# Fitting a helical minibinder to a PUM-HD protein

A tyrosine stands on one of the target's helices, offering a binder both a ring to lean on and a hydroxyl for hydrogen bonding. Beside it runs a stretch of valine, leucine and isoleucine side chains, mixed with arginines, histidines and glutamines. The target is a PUM-HD domain-containing protein from Bilateria, possibly just one domain of it, and the binder is a 69-residue miniprotein.

Target sequence: MQVCNLSTHPYGCRVIQRVLEHCTAEQKRPVLDQLHLHIRALIVDQYGNYVIQHVIEHGSADDRNRIVKEIQGEVLQFAQHKFASNVIEKCLTSGEPHHKSALITEVCGGPNDTSTPLLAMMKDQFANYVVQKMLDVADSAHRKKMMLAIKPHIPALRKYNYGKHIIRIVITGNPGN

Starting binder: ESEAIRRFFRMAKLLVESPLSPEEFKRLLPRILRALQRLIRGEDDEDDEEDEEEIERLERRRDEEEDDD

Predicted complex (target, then binder):
């Protein structure tokens, strides 16, 4: 609990970031272990989210995997959060390919899924940037799947400034030619 | 609030607010890390006197560097 309290403090969070940046993997392991106990609380915090972003950048592949596992299943909720959305974007830019695929697949849904979170995300002041980032990093198959899932919602999206870049991408970059 | 937590924030303030030389920075980070590990384990470490002296020296240097008009 002490490391969690420090990581949400204006001075403490910056010190934790310096430890993650400059200490050896062995030296920072006990700090990382404590951070992992509180990932969900940290990613929604105004200071803690930067600490978790630093773990993604400076930690091991296992550290990144554990963070993504806490986000999976709740991508819509976290993407709509002012601070947690930044952590999702960091996972998309600095995560492993299979982590990116898992996060993208979650918002696209499966073949039998008649409801996806994409519309809610595209209408949201924070989550729309997560959708844009997903389109930027997706492989061709996932990008095509996302564009096809977005296309039916374009009429509803026209009244939102948040969605204008997404609409432009889908209209100009239709994977069906 | 424990003395270990107060010592941590004194070091944190130095690290964030003081212009530390590269050597001072290298000396301070292991002391911060030791303090964190002690807080994690919940142990008292009676070898703190050298850490306390280093912290006090850096705090005194910071205070002496304030500009006077």
């Amino acid at each position: 609990m002490q490391v969690c309290n420090l990581s949400t403090h204006p001075y403490g969070c910056r010190v934790i970031q310096r430890v993650l940046e400059h200490c050896t993997a062995e030296q920072k392991r006990p700090v990382l272990d404590q951070l992992h106990l509180h990932i969900r609380a940290l990613i929604v915090d105004q200071y803690g989210n930067y600490v978790i972003q630093h773990v993604i950048e400076h930690g091991s592949a296992d550290d990144r995997n554990r963070i993504v596992k806490e986000i999976q299943g709740e991508v819509l909720q976290f993407a709509q959060h002012k601070f947690a959305s930044n952590v999702i974007e960091k996972c998309l830019t600095s995560g492993e390919p299979h982590h990116k695929s898992a996060l993208i697949t979650e918002v696209c849904g499966g073949p039998n899924d008649t409801s996806t979170p994409l519309l809610a995300m595209m209408k949201d002041q924070f989550a729309n940037y997560v959708v844009q980032k997903m389109l930027d990093v997706a492989d061709s198959a996932h990008r095509k799947k996302m564009m096809l899932a977005i296309k039916p919602h374009i009429p509803a999206l026209r009244k939102y400034n948040y969605g204008k870049h997404i609409i432009r991408i889908v209209i100009t970059g239709n994977p069906g030619n | 609030e424990s003395e270990a937590i107060r010592r941590f924030f004194r070091m944190a303030k130095l690290l964030v607010e003081s212009p530390l030389s590269p050597e001072e920075f290298k000396r301070l980070l292991p002391r911060i890390l030791r303090a964190l590990q002690r807080l994690i384990r919940g142990e008292d470490d009676e070898d703190d006197e050298e850490d306390e002296e280093e912290i006090e020296r850096l705090e005194r240097r910071r205070d002496e560097e304030e500009d006077d008009d």

All structures and binding outcomes here are computed rather than measured. At the start, the binder's first helix lies against the target from Gln2 to Arg18, including that tyrosine, Tyr11, while its second helix reaches as far as target Gln34. Each round makes substitutions in the best binder so far, called the reference, and is compared with it.

## The phenylalanines facing target His9 and His22

In round 1, predicted affinity for the F9K variant goes down. Binder Phe9, on the first helix, rests against target Leu6 and His9, and with lysine there the binder cannot be placed reliably. A flexible, charged chain is probably a poor replacement for a flat ring covering a leucine.

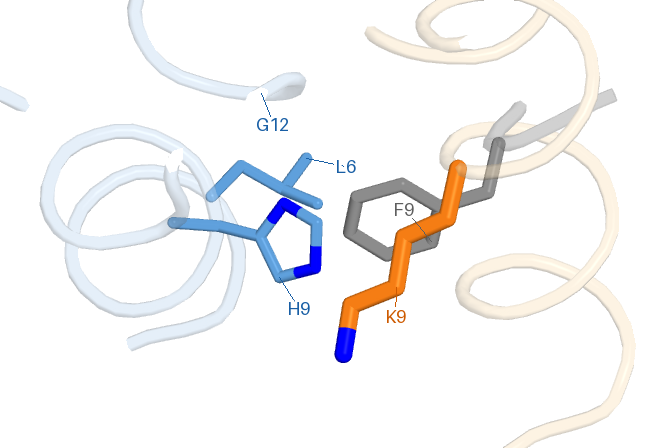
F9K, with the old side chain in gray, the new one in orange, and target Leu6, His9 and Gly12 in blue. In every panel, a dashed line is a polar contact in that particular model; the discussion ignores those that don't recur across predictions.

The computed verdict on F9T, in round 2, is reduced binding. Again no dependable complex emerges. Threonine is uncharged, so charge cannot be the whole problem at this position. Both replacements give up a broad nonpolar surface, which target Leu6 and His9 seem to favor.

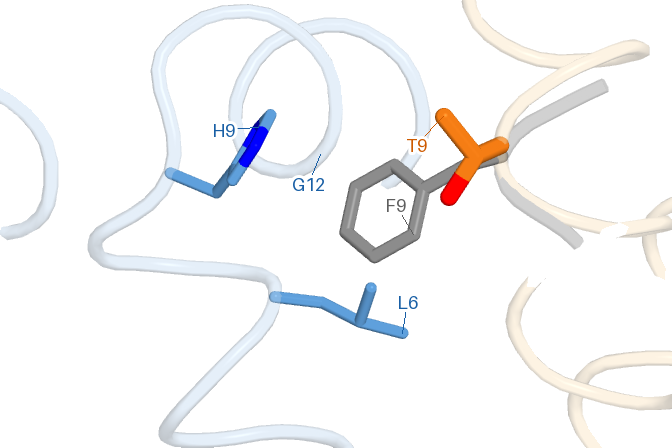
F9T beside target Leu6, His9 and Gly12.

Round 3 tests F25R against the target, and the prediction is a loss in affinity. Binder Phe25, on the second helix, lies against target His22, whereas the arginine variant has no clear binding mode. Losing the ring may be costly, as may bringing positive charge toward target Arg18. The starting design remains the reference.

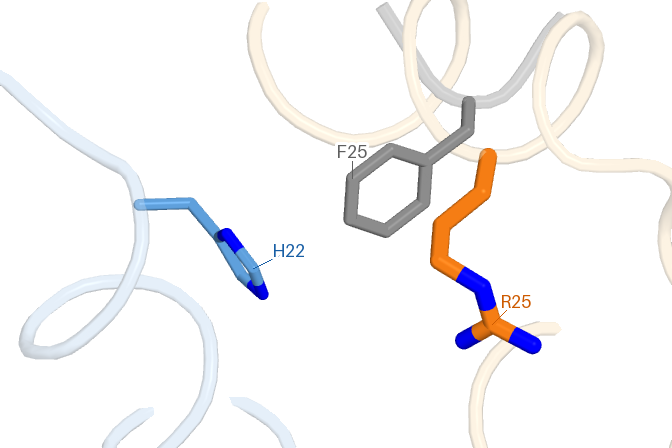
F25R beside target His22.

## The second helix and the target's aliphatic surface

With L39I, in round 4, affinity is expected to increase greatly. Binder residue 39 touches target Gln2 both as leucine and as isoleucine, while on the other helix binder Phe8 gains a contact with target Ile16. Isoleucine branches closer to the backbone and may seat the helices a little differently, though the contacts hardly explain so large an effect. L39I is carried forward in the new reference.

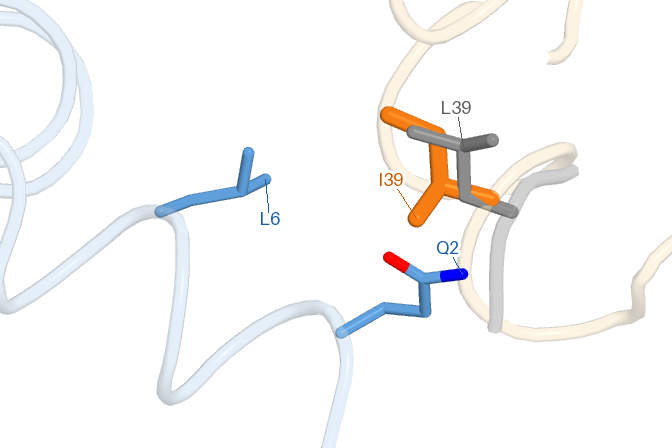
L39I with target Gln2 and Leu6.

In round 5, predicted affinity for V16F/L33I/L36Y falls sharply. In the reference, binder Val16 meets target Tyr11 and Arg14, binder Leu33 meets target Cys23 and Gln27, and binder Leu36 meets target Ile16. The variant's placement is uncertain. Two new rings may crowd surfaces that suit smaller side chains, but no single substitution can be blamed.

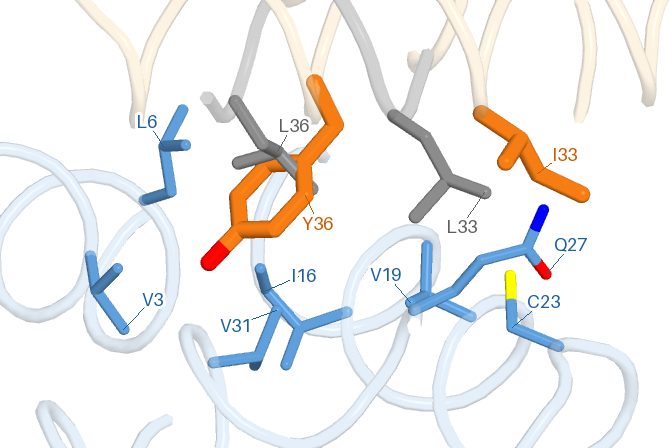
L36Y and L33I among target residues including Ile16, Cys23, Gln27 and Val31.

## Around target His9, Tyr11 and the arginines

For round 6, the verdict on F9Y/V16D/E17L is weaker predicted binding. Binder Tyr9 keeps the contacts with target Leu6 and His9. Binder Asp16 still touches target Tyr11 and forms a salt bridge with target Arg14, where valine simply packed. However, binder Leu17 loses the hydrogen bond and packing that glutamate had with target Tyr11, and binder Leu29 comes away from target His22. The new charge pair apparently does not make up for what is lost.

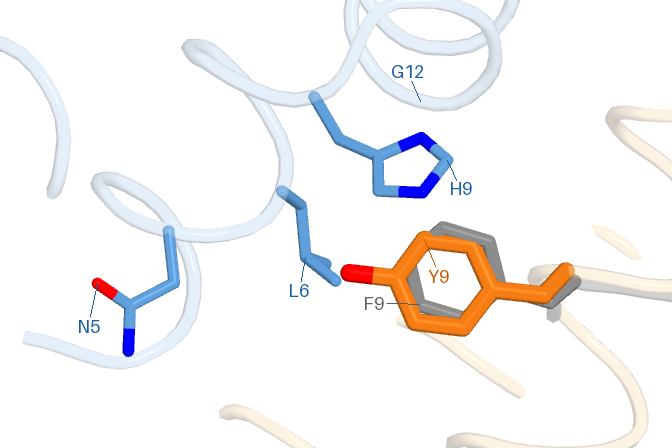
F9Y with target Asn5, Leu6, His9 and Gly12.

Round 7 models L15Y against the target and finds essentially no change in predicted affinity. On the binder's first helix, Leu15 touches target Val15, whereas the longer tyrosine reaches target Arg18 instead. Aromatic rings often lie well against arginine, so this looks like an even trade. The reference keeps its leucine.

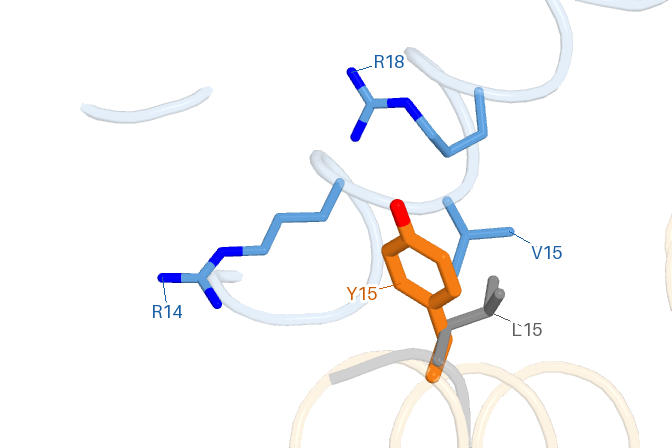
L15Y with target Arg14, Val15 and Arg18.

With E17L/F25R/L33Y, in round 8, affinity is expected to drop steeply. The substitutions remove binder Glu17's hydrogen bond to target Tyr11, take binder Phe25's ring away from target Arg18 and His22, and enlarge the side chain facing target Cys23 and Gln27. No trustworthy arrangement is found. F25R was unfavorable alone in the starting design, so it plausibly contributes.

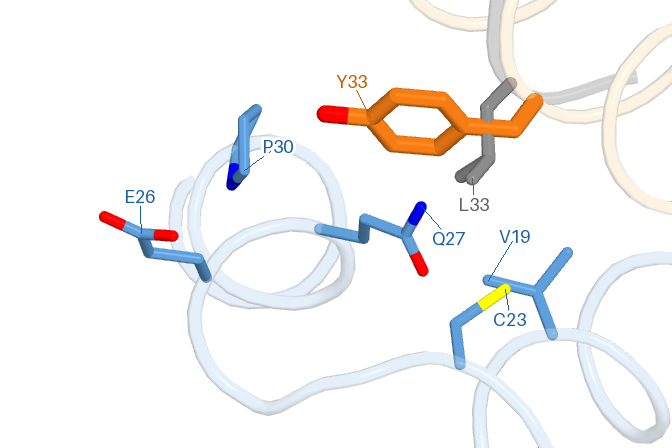
L33Y near target Val19, Cys23, Glu26, Gln27 and Pro30.

In round 9, predicted affinity for F9Y alone stays about the same. The binder's ring still covers target Leu6 and His9, although binder Leu29 again loses target His22. The added hydroxyl seems tolerated, which suggests that the loss in round 6 involves V16D, E17L or both. The reference is unchanged.

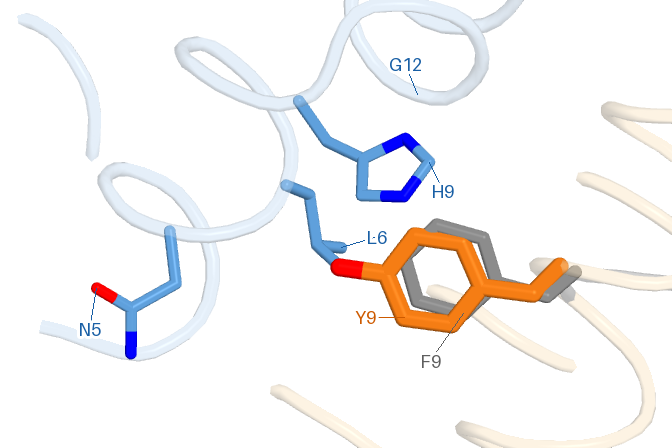
F9Y next to target Asn5, Leu6, His9 and Gly12.

## The surface around target Val15

The computed verdict on A12W/I32M/L33S, in round 10, is greatly reduced binding. In the reference, binder Ala12 sits against target Tyr11, binder Ile32 against target Val15, and binder Leu33 against target Cys23 and Gln27. The variant yields no convincing complex. Tryptophan may not fit where a methyl group did, and serine gives up most of leucine's nonpolar surface, but these effects cannot be separated.

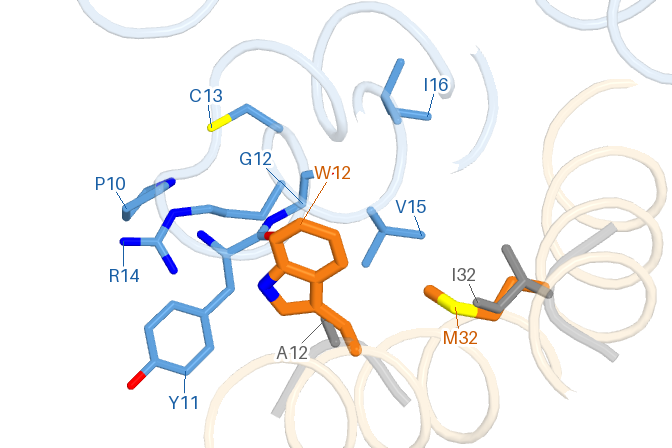
A12W and I32M laid onto the earlier design's pose, with target Pro10 through Ile16.

Round 11 tries F8R/L15F/L29Y, and the result is a large loss in predicted affinity. Binder Phe8 normally nestles among target Leu6, Gly12, Val15 and Ile16, while binder Leu15 touches target Val15 and binder Leu29 touches target His22 and Cys23. Where the variant sits is unclear. Putting arginine's charge into such nonpolar surroundings is a likely cost, though the two added rings could also interfere.

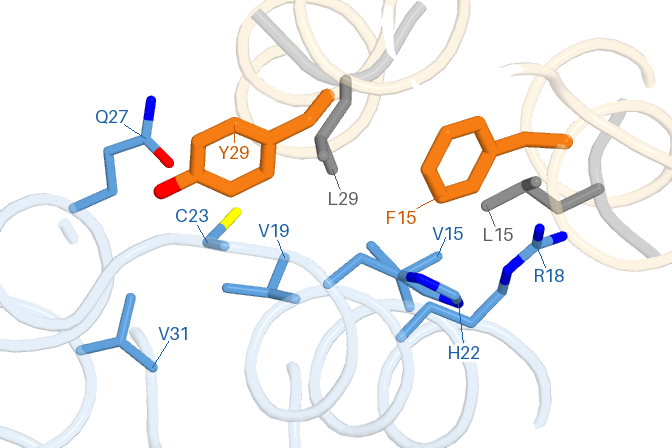
L29Y and L15F with target residues including Val15, Arg18, Val19, His22 and Cys23.

## The ends of the contacting helices

With I40S, in round 12, affinity is predicted to decrease greatly. Binder Ile40, late in the second helix, fits among target Val3, Pro30, Val31 and Gln34, bridging parts of the target that are distant in sequence. With serine the binder finds no well-defined position. This substitution comes alone, so the loss belongs to it, most likely because a small polar group cannot fill that largely hydrophobic space.

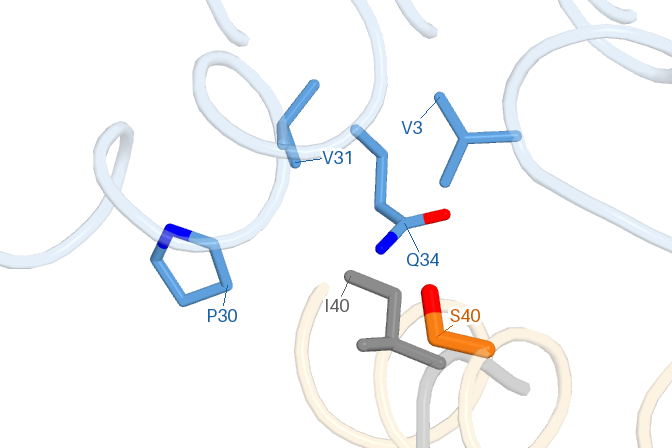
I40S among target Val3, Pro30, Val31 and Gln34.

In round 13, predicted affinity for A12E/E17K/F25G goes far down. Binder Ala12 and Glu17 both contact target Tyr11 in the reference, and binder Phe25 covers target Arg18 and His22. The modelled complex is too uncertain to show new contacts. A charge in alanine's small space, a disrupted hydrogen bond and a ring replaced by helix-weakening glycine could each contribute.

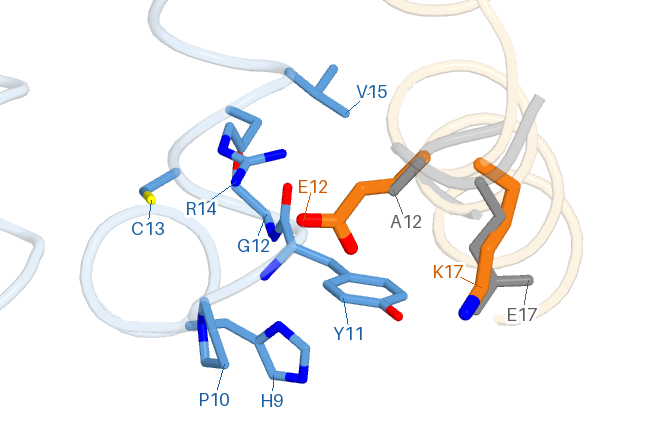
A12E and E17K laid onto the earlier design's pose, with target His9 through Val15.

The verdict on I5V/L29M/I39E, in round 14, is much weaker predicted binding. Binder Ile5 only grazes target Gln2, binder Leu29 lies against target His22 and Cys23, and binder Ile39 rests on target Gln2. The variant cannot be positioned with any certainty. I39E is the most drastic chemical change and falls at a position already shown to be sensitive, which makes it a suspect, though it is not tested alone.

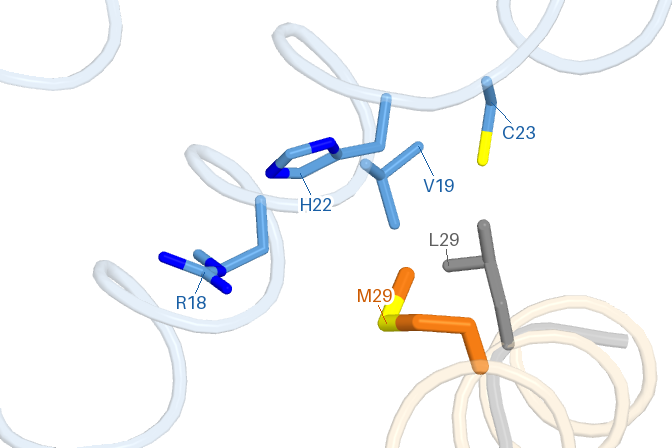
L29M with target Arg18, Val19, His22 and Cys23.

## The first helix, from target Leu6 to Arg18

Round 15 sets F9Y/L15Y/R62Y against the target, and the prediction is a gain in affinity. Binder Tyr9 keeps phenylalanine's contacts with target Leu6 and His9. Binder Tyr15 retains leucine's contact with target Val15, adds packing against target Arg14 and Arg18, and forms a hydrogen bond to the latter. Binder residue 62, on the third helix, has no lasting contact with the target before or after.

The wider reach of binder Tyr15 is an attractive explanation, but F9Y and L15Y were each neutral alone, and the contacts do not reveal what R62Y does. The credit goes to the combination, and all three substitutions join the reference.

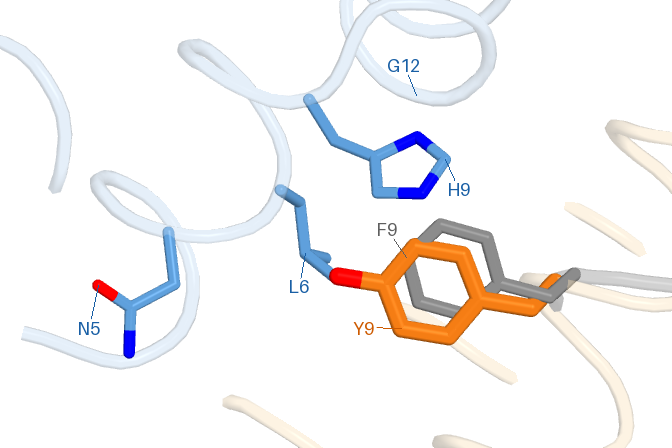
F9Y alongside target Asn5, Leu6, His9 and Gly12.

With Y9L/V16E/L29R, in round 16, affinity is expected to fall a long way. Locally, little seems amiss. Binder Leu9 still touches target Leu6 and His9, and binder Arg29 still touches target Cys23. Binder Glu16 keeps valine's contacts with target Tyr11 and Arg14 and adds a salt bridge to that arginine. Elsewhere, binder Ile39 gains target Leu6, but binder Phe25 loses both target Arg18 and His22. That lost packing, the missing ring at position 9 and the cost of partly burying new charges may together outweigh the gains. None of these substitutions is kept.

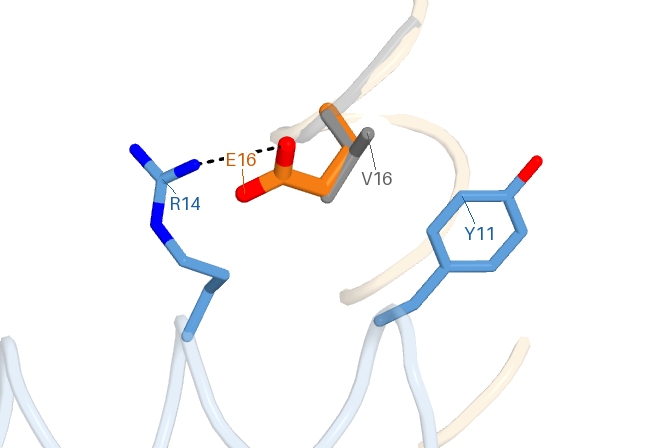
V16E with target Tyr11 and Arg14.

## The whole interface

The best design is the one from round 15, which carries F9Y/L15Y/L39I/R62Y relative to the start. It is predicted to bind far better than the starting binder, and its interface is modelled with confidence.

Final binder: ESEAIRRFYRMAKLYVESPLSPEEFKRLLPRILRALQRIIRGEDDEDDEEDEEEIERLERRYDEEEDDD

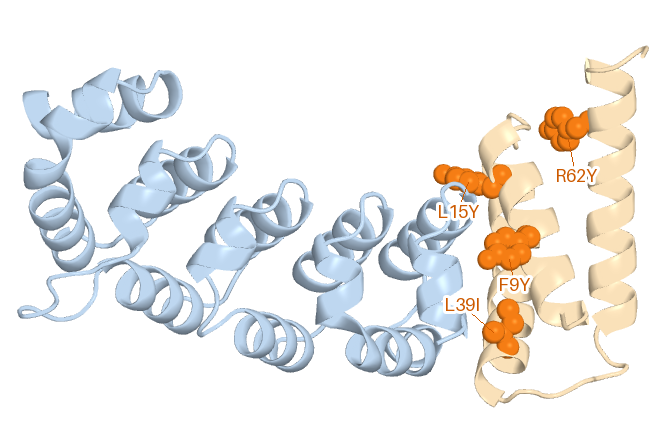
The final complex, with the target in pale blue, the binder in pale orange and the side chains that differ from the start as orange spheres.

For this target, the predictions favor two helices presenting a mostly hydrophobic face. Binder Phe8, Ile32 and Leu36 cover the area around target Val15 and Ile16, while binder Leu29 and Leu33 meet target Cys23, although these positions were changed only in groups. Single substitutions give firmer support for isoleucine over leucine at binder position 39, a substantial nonpolar side chain at 40, and phenylalanine over arginine at 25.

Along the binder's first helix, the predictions favor an aromatic ring at position 9, either phenylalanine or tyrosine. Tyrosine at 15 reaches the target's arginines, with a benefit seen only alongside F9Y and R62Y. Around target Tyr11, the favored design keeps a small Ala12, a compact Val16 and a hydrogen-bonding Glu17, with binder Lys13 also touching that tyrosine.

The predictions argue against putting charged or small polar residues in place of the hydrophobic contacts, and suggest caution with bulky rings at binder positions 12, 29, 33 and 36. A salt bridge to target Arg14 is also not enough to justify a design, since both variants that form one are predicted to bind more weakly than their reference.